The target is a bacterial DUF4258 domain-containing protein. The nanobody discussed here sits against one of its helices and the neighbouring strands and loops, a surface that mixes hydrophobic and charged side chains. All the complexes are computer models, and every outcome is a prediction drawn from them, not a measurement.

Target sequence: MHLSRAAGSFLAQLERTGYNLSMVNWRRFRPADFEYDFDADKLAAHRVTFEEAVECFFSDFEVRRNKSYPDRFQLIGTTIGGRQLKIIFQLKPNQIVRIITGWPL

Starting nanobody: EVQLVESGGGLVQPGGSLTLSCAASGFTLSNYRMAWYRQAPGKKRELVAAIDLEGSPFYMDSVKGRFTISRDNAKNSVYLQMNSLRAEDTAVYYCARFGSSPGGKASWGQGTLVTVSS

Predicted starting complex, target first:
């Protein structure tokens, strides 16, 4: 039996992208603060600064769920200087965003 | 035509207070996230504070607890209240509008100078 074609794939895609209107409305999402591991500094490996990652959360961003890590999200946003970045983050209680890594697109 | 005009800069003593204003025109402020940046002589322009569509603020650690960003969508204006000013706050302060689409560029004002003399 083959997997359901377009309809099933579409529904699975919605679930994997972290689409959940009852949990988080990303258009209205308001980060209260940011956390980042400055010792590991994974952003630096991709020539991305913490400030640039924060800026992306104030762009007209898009969020997708991480397939492999259900508590992680992918944000696609733009820095103030116009760089498009993908940022991997966790959403913690009280709207704290823990930035994990990111890279330019 | 999008314009951002900052005002309210000036000379102030350490520990003093100052209110910056940013008058926006050519767009509807309520549709955009806004920020204040600053640039000290010989340094890179840096984020100071940002404010989302709903008025929720974010502050860089260097100004948290001392500065307050706010917006008044009816007046198409953004404000920065600066308290407990220090010499290291001396900079040109810029109002910025974030881009409205992925890859979109920000719009910037001309800046207003704040000098905190010790």
């Amino acid at each position: 039996m083959h997997l359901s074609r377009a309809a099933g794939s579409f529904l699975a895609q919605l679930e994997r992208t972290g689409y959940n209107l009852s949990m988080v409305n990303w258009r209205r999402f308001r980060p209260a603060d940011f956390e980042y591991d400055f010792d590991a500094d994974k952003l630096a490996a991709h020539r991305v600064t913490f400030e640039e990652a924060v800026e992306c959360f104030f762009s007209d961003f898009e969020v997708r769920r991480n397939k492999s890590y259900p508590d992680r999200f992918q944000l696609i946003g733009t820095t103030i200087g116009g760089r498009q970045l993908k940022i991997i983050f966790q959403l913690k209680p009280n709207q704290i965003v823990r930035i994990i890594t990111g890279w330019p697109l | 035509e999008v314009q951002l005009v900052e005002s309210g800069g000036g000379l102030v003593q350490p520990g003093g207070s100052l209110t910056l204003s940013c008058a926006a025109s050519g767009f509807t402020l309520s549709n955009y996230r806004m920020a204040w940046y600053r640039q000290a002589p010989g340094k890179k322009r840096e984020l100071v504070a940002a404010i989302d569509l709903e008025g929720s603020p974010f502050y860089m650690d260097s100004v948290k607890g001392r500065f307050t960003i706010s917006r008044d969508n009816a007046k198409n204006s953004v404000y920065l209240q600066m308290n407990s000013l220090r010499a290291e706050d001396t900079a040109v302060y810029y109002c910025a509008r974030f881009g409205s689409s992925p890859g979109g560029k920000a719009s910037w004002g001309q800046g207003t100078l704040v000098t905190v003399s010790s």

Numbering is sequential along each chain. Each mutant is built on and compared with the template, meaning the best design so far, and its substitutions are kept only if it ranks better.

The first mutant combines F58W, S100R and A106F. The binder's Phe58, in CDR2, rests against target Phe34, Val54 and Phe58 (the shared number is a coincidence). In CDR3, Ser100 grazes target Asp60 and Ala106 leans on target Ile80. The mutant ranks far worse, with no reliable binding pose. All three side chains grow, so crowding is plausible.

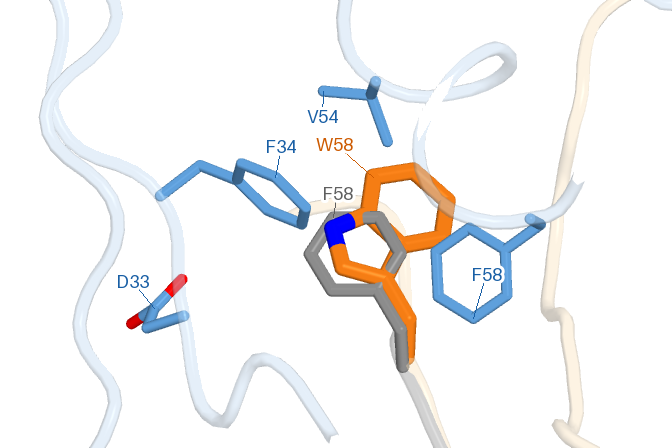
F58W overlaid on the template's pose, with the old side chain gray, the new one orange and target Asp33, Phe34, Val54 and Phe58 blue. Each close-up shows one of several predicted models, with close polar atoms joined by dashes; a bond that most other predictions lack is treated as absent in the text.

Next, A50F and P102N alter a CDR2 alanine touching target Phe58 and a CDR3 proline brushing target Asp60, Thr78 and Gln84. A weaker binder is expected. Phe50 still meets target Phe58, but Asn102 has no steady partner, and framework Leu47 loses its contacts with target Glu51. The added ring may nudge the framework away.

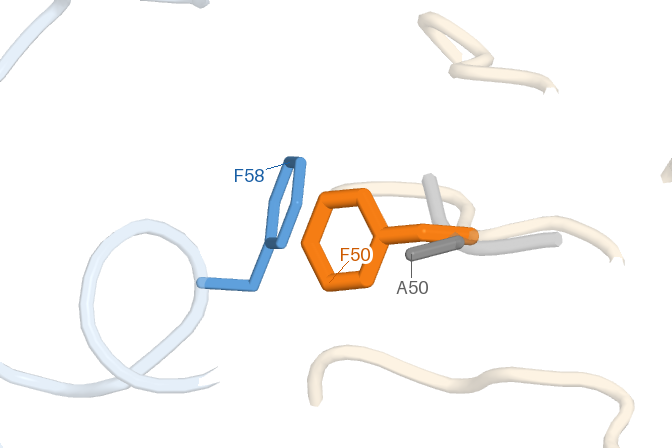
A50F beside target Phe58.

D52N, F98Y and G103N come together. Asp52 of CDR2 lies against target Arg30, while in CDR3 Phe98 covers target Glu55, Phe58 and Ile80 and the Gly103 backbone hydrogen-bonds to target Thr78. The ranking is far worse, and no convincing complex forms. Burying a hydroxyl or losing glycine's flexibility could each be costly.

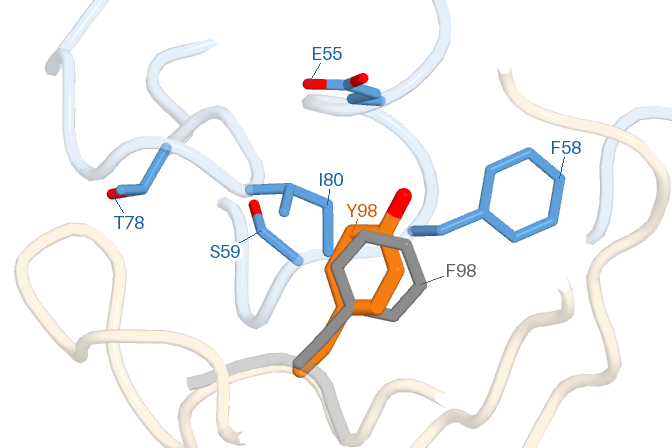
F98Y among target Glu55, Phe58, Ser59, Thr78 and Ile80.

G103Q with A106W replaces the CDR3 residues that meet target Thr78 and Ile80. This pair ranks far worse too and cannot be placed with confidence, suggesting that this stretch of the loop has little room for bulk.

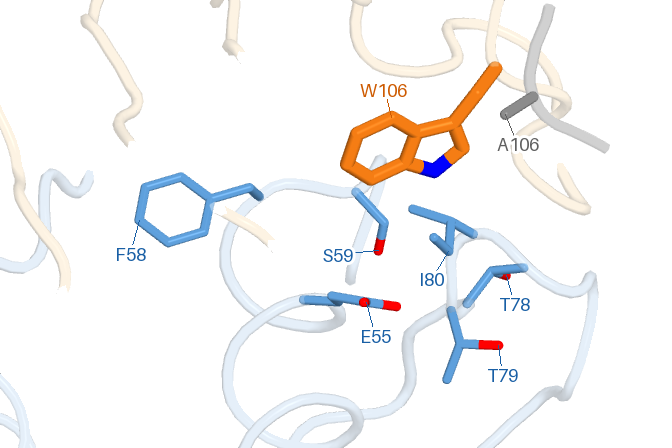
A106W near target Glu55, Phe58, Thr78 and Ile80.

In CDR1, Arg33 lies on target Phe58 and hydrogen-bonds to the backbone of target Ser59. R33G is tried with D52E and F58I, which alter the contacts with target Arg30 and the patch around target Phe34. The result is expected to be a much weaker binder. No dependable pose emerges, so loss of the arginine's contacts is only one candidate cause.

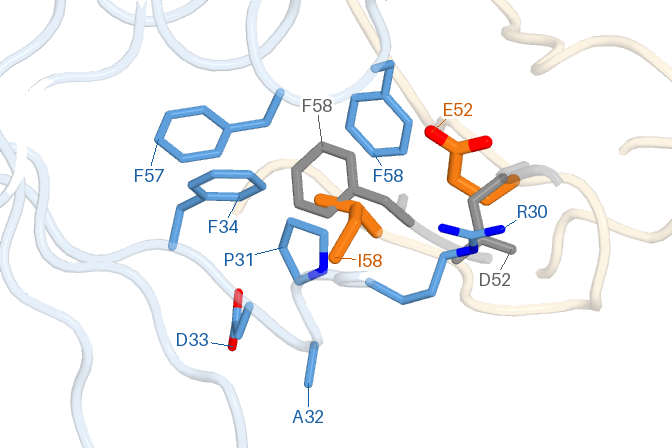
F58I and D52E, with target residues including Arg30, Phe34 and Phe58.

P102Q and A106L change the lightly engaged proline and the alanine on target Ile80. Again the mutant ranks far worse, its placement uncertain. Three larger residues at binder position 106 have now accompanied large losses, which suggests a size limit, though none was tested alone.

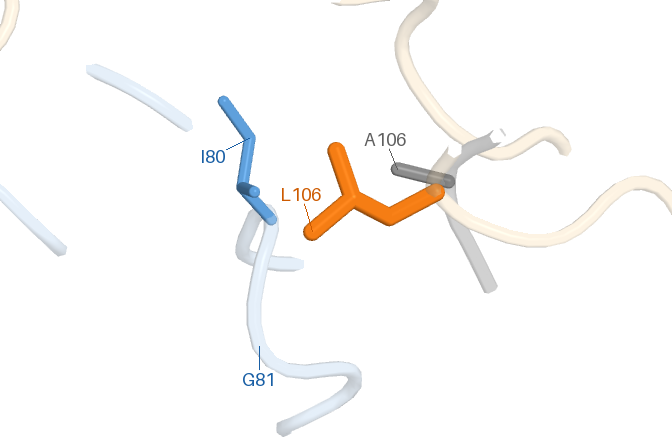
A106L next to target Ile80 and Gly81.

Another mutant carries R33W, S101H and G103N. In the template, Arg33 engages target Phe58 and Ser59, Ser101 skims target Asp60, and Gly103 bonds to target Thr78. It ranks far worse and yields no trustworthy pose. Tryptophan may be a poor stand-in for a flexible cation, although G103N also appeared in an earlier loss.

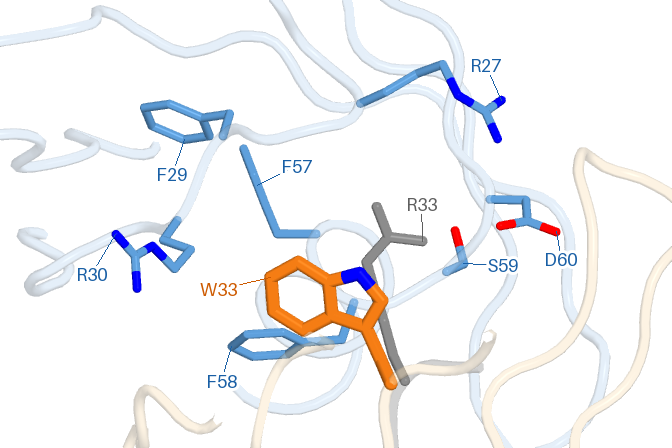
R33W with target residues including Arg27, Phe58, Ser59 and Asp60.

L53R, on its own, replaces a CDR2 leucine that just reaches target Arg27. The ranking is essentially unchanged. Arg53 forms a salt bridge with target Asp60, and binder Arg33 gains a hydrogen bond to the target's Phe58 backbone. Perhaps the cost of stripping water from the charges cancels the gain.

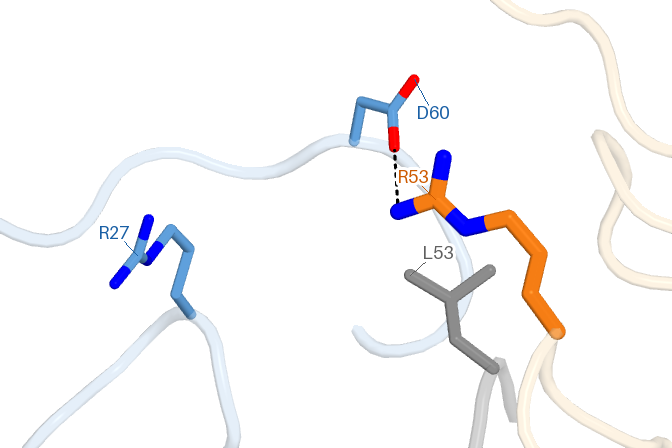
L53R with target Arg27 and Asp60.

P102T is another single substitution, at the proline that brushes target Asp60, Thr78 and Gln84. It ranks better and becomes the template. Thr102 makes no lasting contact with the target, so the contacts do not explain the gain.

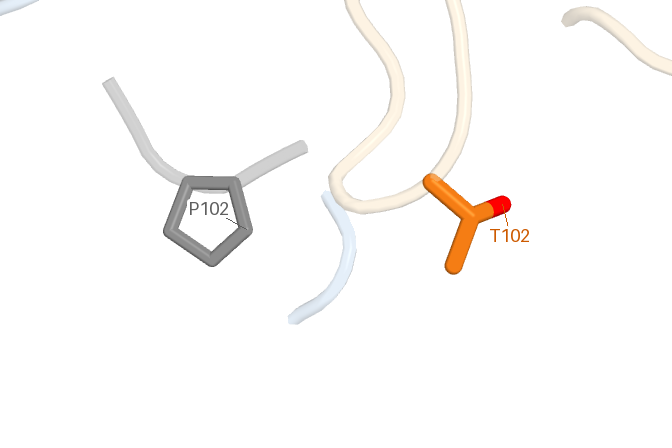
P102T, with the old binder overlaid on the new pose and no target residue close enough to draw.

D52T and A106G follow, at the residues resting on target Arg30 and Ile80. A stronger binder is expected, and both are carried forward. Thr52 now touches target Phe58, and Gly106 makes a backbone-to-backbone hydrogen bond with target Ile80. Binder Leu53 and Glu54 settle against target Arg27 and Arg28, although Arg33 loses a salt bridge to target Asp60. Removing the methyl at 106 may let the backbones approach, but either substitution could be responsible.

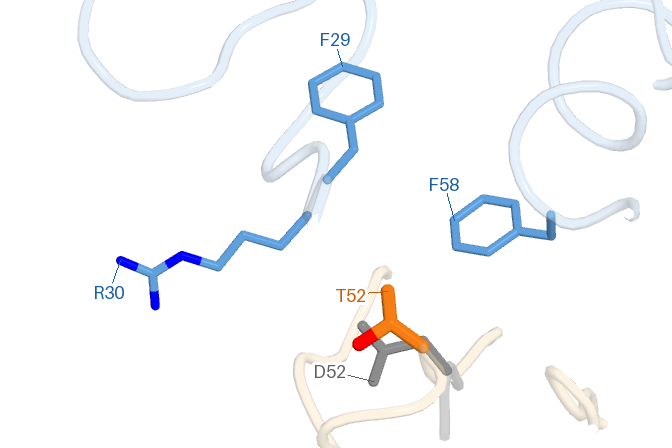
D52T near target Phe29, Arg30 and Phe58.

R33I and F58Y are tried on this template, where Arg33 contacts target Phe58, Ser59 and Phe61, and binder Phe58 contacts target Asp33, Phe34, Val54 and Phe58. The mutant ranks far worse, without a credible pose. Isoleucine's side chain cannot hydrogen-bond, and the tyrosine hydroxyl may fit poorly in a largely nonpolar patch.

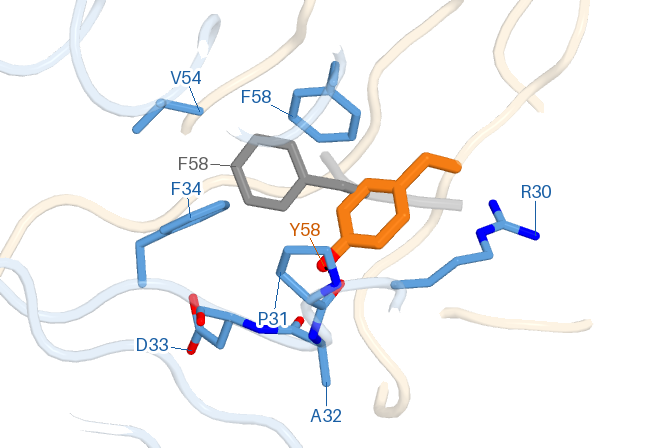
F58Y with target residues including Asp33, Phe34, Val54 and Phe58.

T52W, F58M and G99A change the threonine on target Phe58, the phenylalanine on the same patch, and a CDR3 glycine barely reaching target Ser59 and Asp60. This ranks better, and all three are kept. The pose shifts: Trp52 spans target Arg30, Pro31 and Phe58, Met58 meets target Ala32, Phe34 and Phe58, and Ala99 touches target Thr78. Binder Arg33 regains its salt bridge, while framework Tyr37 and Leu47 lose hydrogen bonds to the target helix. Broader nonpolar packing probably outweighs those losses.

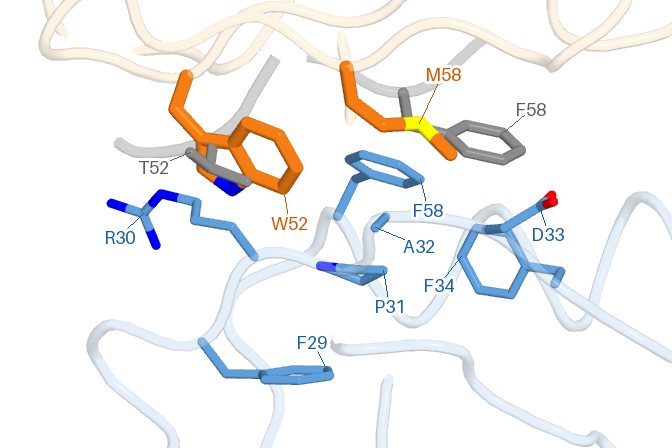
F58M and T52W with target Phe29 through Phe34, and Phe58.

T102P restores proline where threonine only grazes target Asp60. The mutant ranks about the same, so threonine stays. Pro102 has no steady partner, and gains elsewhere, including a salt bridge from binder Lys44 to target Glu51, bring no net benefit. Threonine's earlier advantage seems to depend on context.

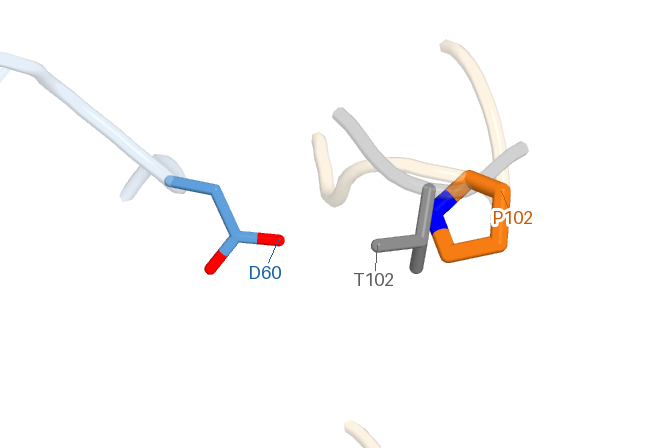
T102P beside target Asp60.

T102P is then paired with M58V, at the methionine lying on target Ala32, Phe34 and Phe58. This mutant is expected to be a stronger binder and takes over as the template. Val58 keeps the same partners, binder Tyr37 recovers its hydrogen bond to target Glu55, and Trp52 adds one to the target's Pro31 backbone. Since T102P alone was neutral, valine is the likely cause, perhaps because its compact shape lets its neighbours seat better.

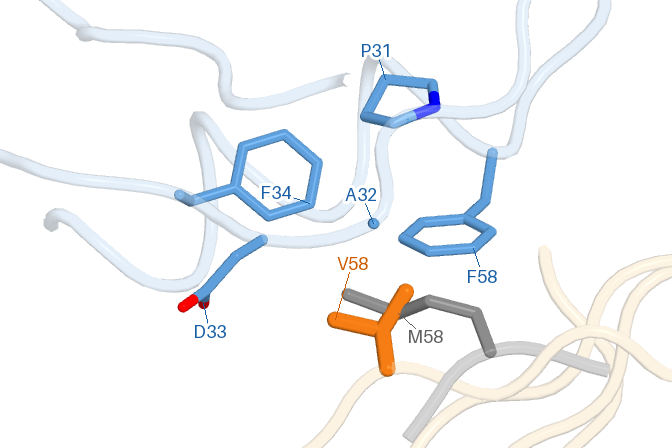
M58V with target Pro31, Ala32, Asp33, Phe34 and Phe58.

A50L and R97M replace the alanine on target Phe58 and a CDR3 arginine at the edge of target Ile80. The pair ranks worse. Both new residues keep those contacts, but binder Ala99 leaves target Thr78 and Ser100 loses its backbone hydrogen bond to target Asp60. As with A50F, extra bulk at position 50 may lever other parts of the binder away.

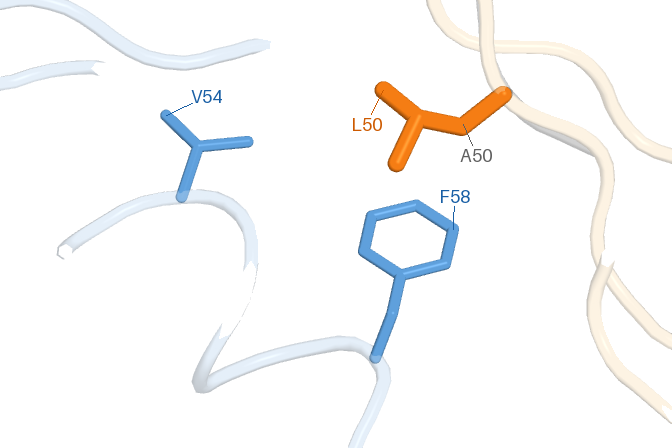
A50L near target Val54 and Phe58.

F98Y and S100Y alter the ring on target Glu55 and Phe58 and the serine whose backbone bonds to target Asp60. A much weaker binder is predicted. Tyr98 keeps its partners and adds target Ile80, but Tyr100 hardly reaches Asp60, and the binder loses both Arg33's salt bridge and Ala99's packing. Disruption around target Asp60 is a plausible cause.

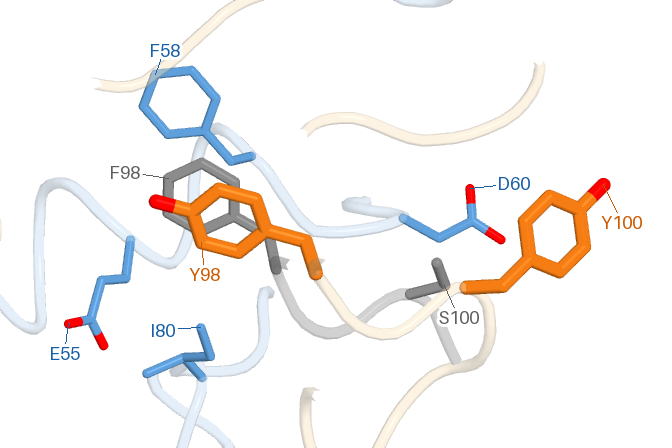
F98Y and S100Y with target Glu55, Phe58, Asp60 and Ile80.

R33Y, E54Q and F98V involve two salt bridges, Arg33 to target Asp60 and Glu54 to target Arg30, plus the ring on the target helix. The mutant ranks far worse and has no well-defined pose. Neutralizing both charges while shrinking a hydrophobic contact probably removes too much.

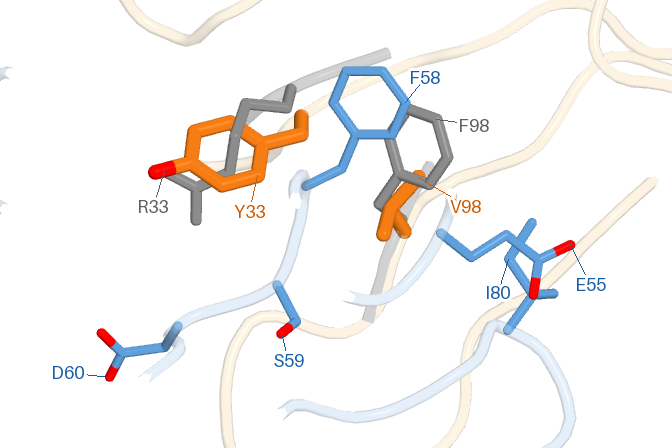
F98V and R33Y with target Glu55, Phe58, Ser59, Asp60 and Ile80.

R33K and A99P change the arginine engaging target Phe58 and Asp60 and the alanine on target Thr78. The ranking holds level, so the template stays. Lys33 lies on target Phe58 and bonds to the target's Ser59 backbone, while Pro99 touches target Thr78 and Ile80. That added packing may offset the lost bonds to target Asp60.

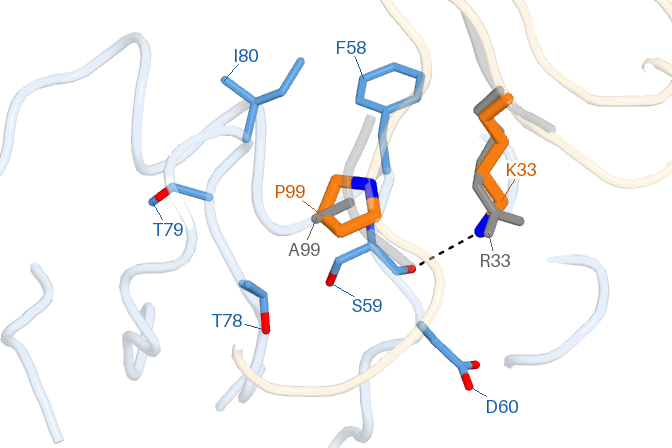
A99P and R33K with target residues including Phe58, Asp60, Thr78 and Ile80.

The best design overall is the one produced by M58V with T102P. It differs from the start by D52W, F58V, G99A and A106G, ranks far better, and has a confidently modelled interface.

Final sequence: EVQLVESGGGLVQPGGSLTLSCAASGFTLSNYRMAWYRQAPGKKRELVAAIWLEGSPVYMDSVKGRFTISRDNAKNSVYLQMNSLRAEDTAVYYCARFASSPGGKGSWGQGTLVTVSS

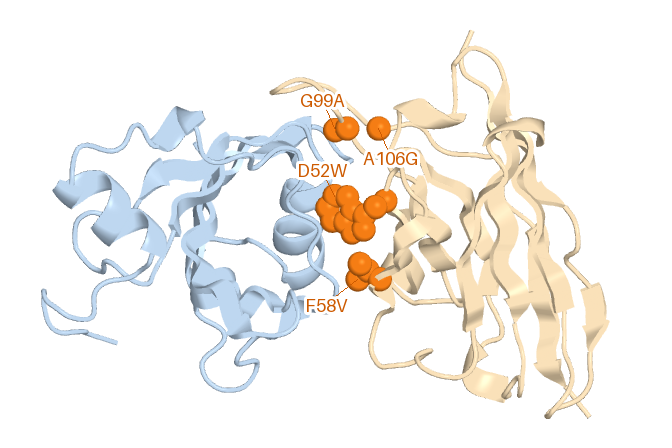
The final complex, with the target pale blue, the binder pale orange and side chains that differ from the start as orange spheres.

For this target, the predictions favor surrounding its Phe58 with closely fitting side chains: on the binder, a small Ala50, a broad aromatic Trp52, a compact hydrophobic Val58 and Phe98. Binder position 33 suits a long, positive side chain that can both pack and hydrogen-bond. Around this core, binder Glu54 and Lys64 pair with target Arg30 and Asp33, while framework Tyr37 and Trp108 cover target Ile80.

In CDR3, the models favor small residues at 99, 100 and 106, close to target Thr78, Asp60 and Ile80, and keeping glycine at 103. They disfavor bulk at binder positions 50, 100 and 106, larger aromatics at 58, loss of the charge at 33 and replacement of Phe98. Those warnings come from combined substitutions, so each is a trend, not an isolated effect.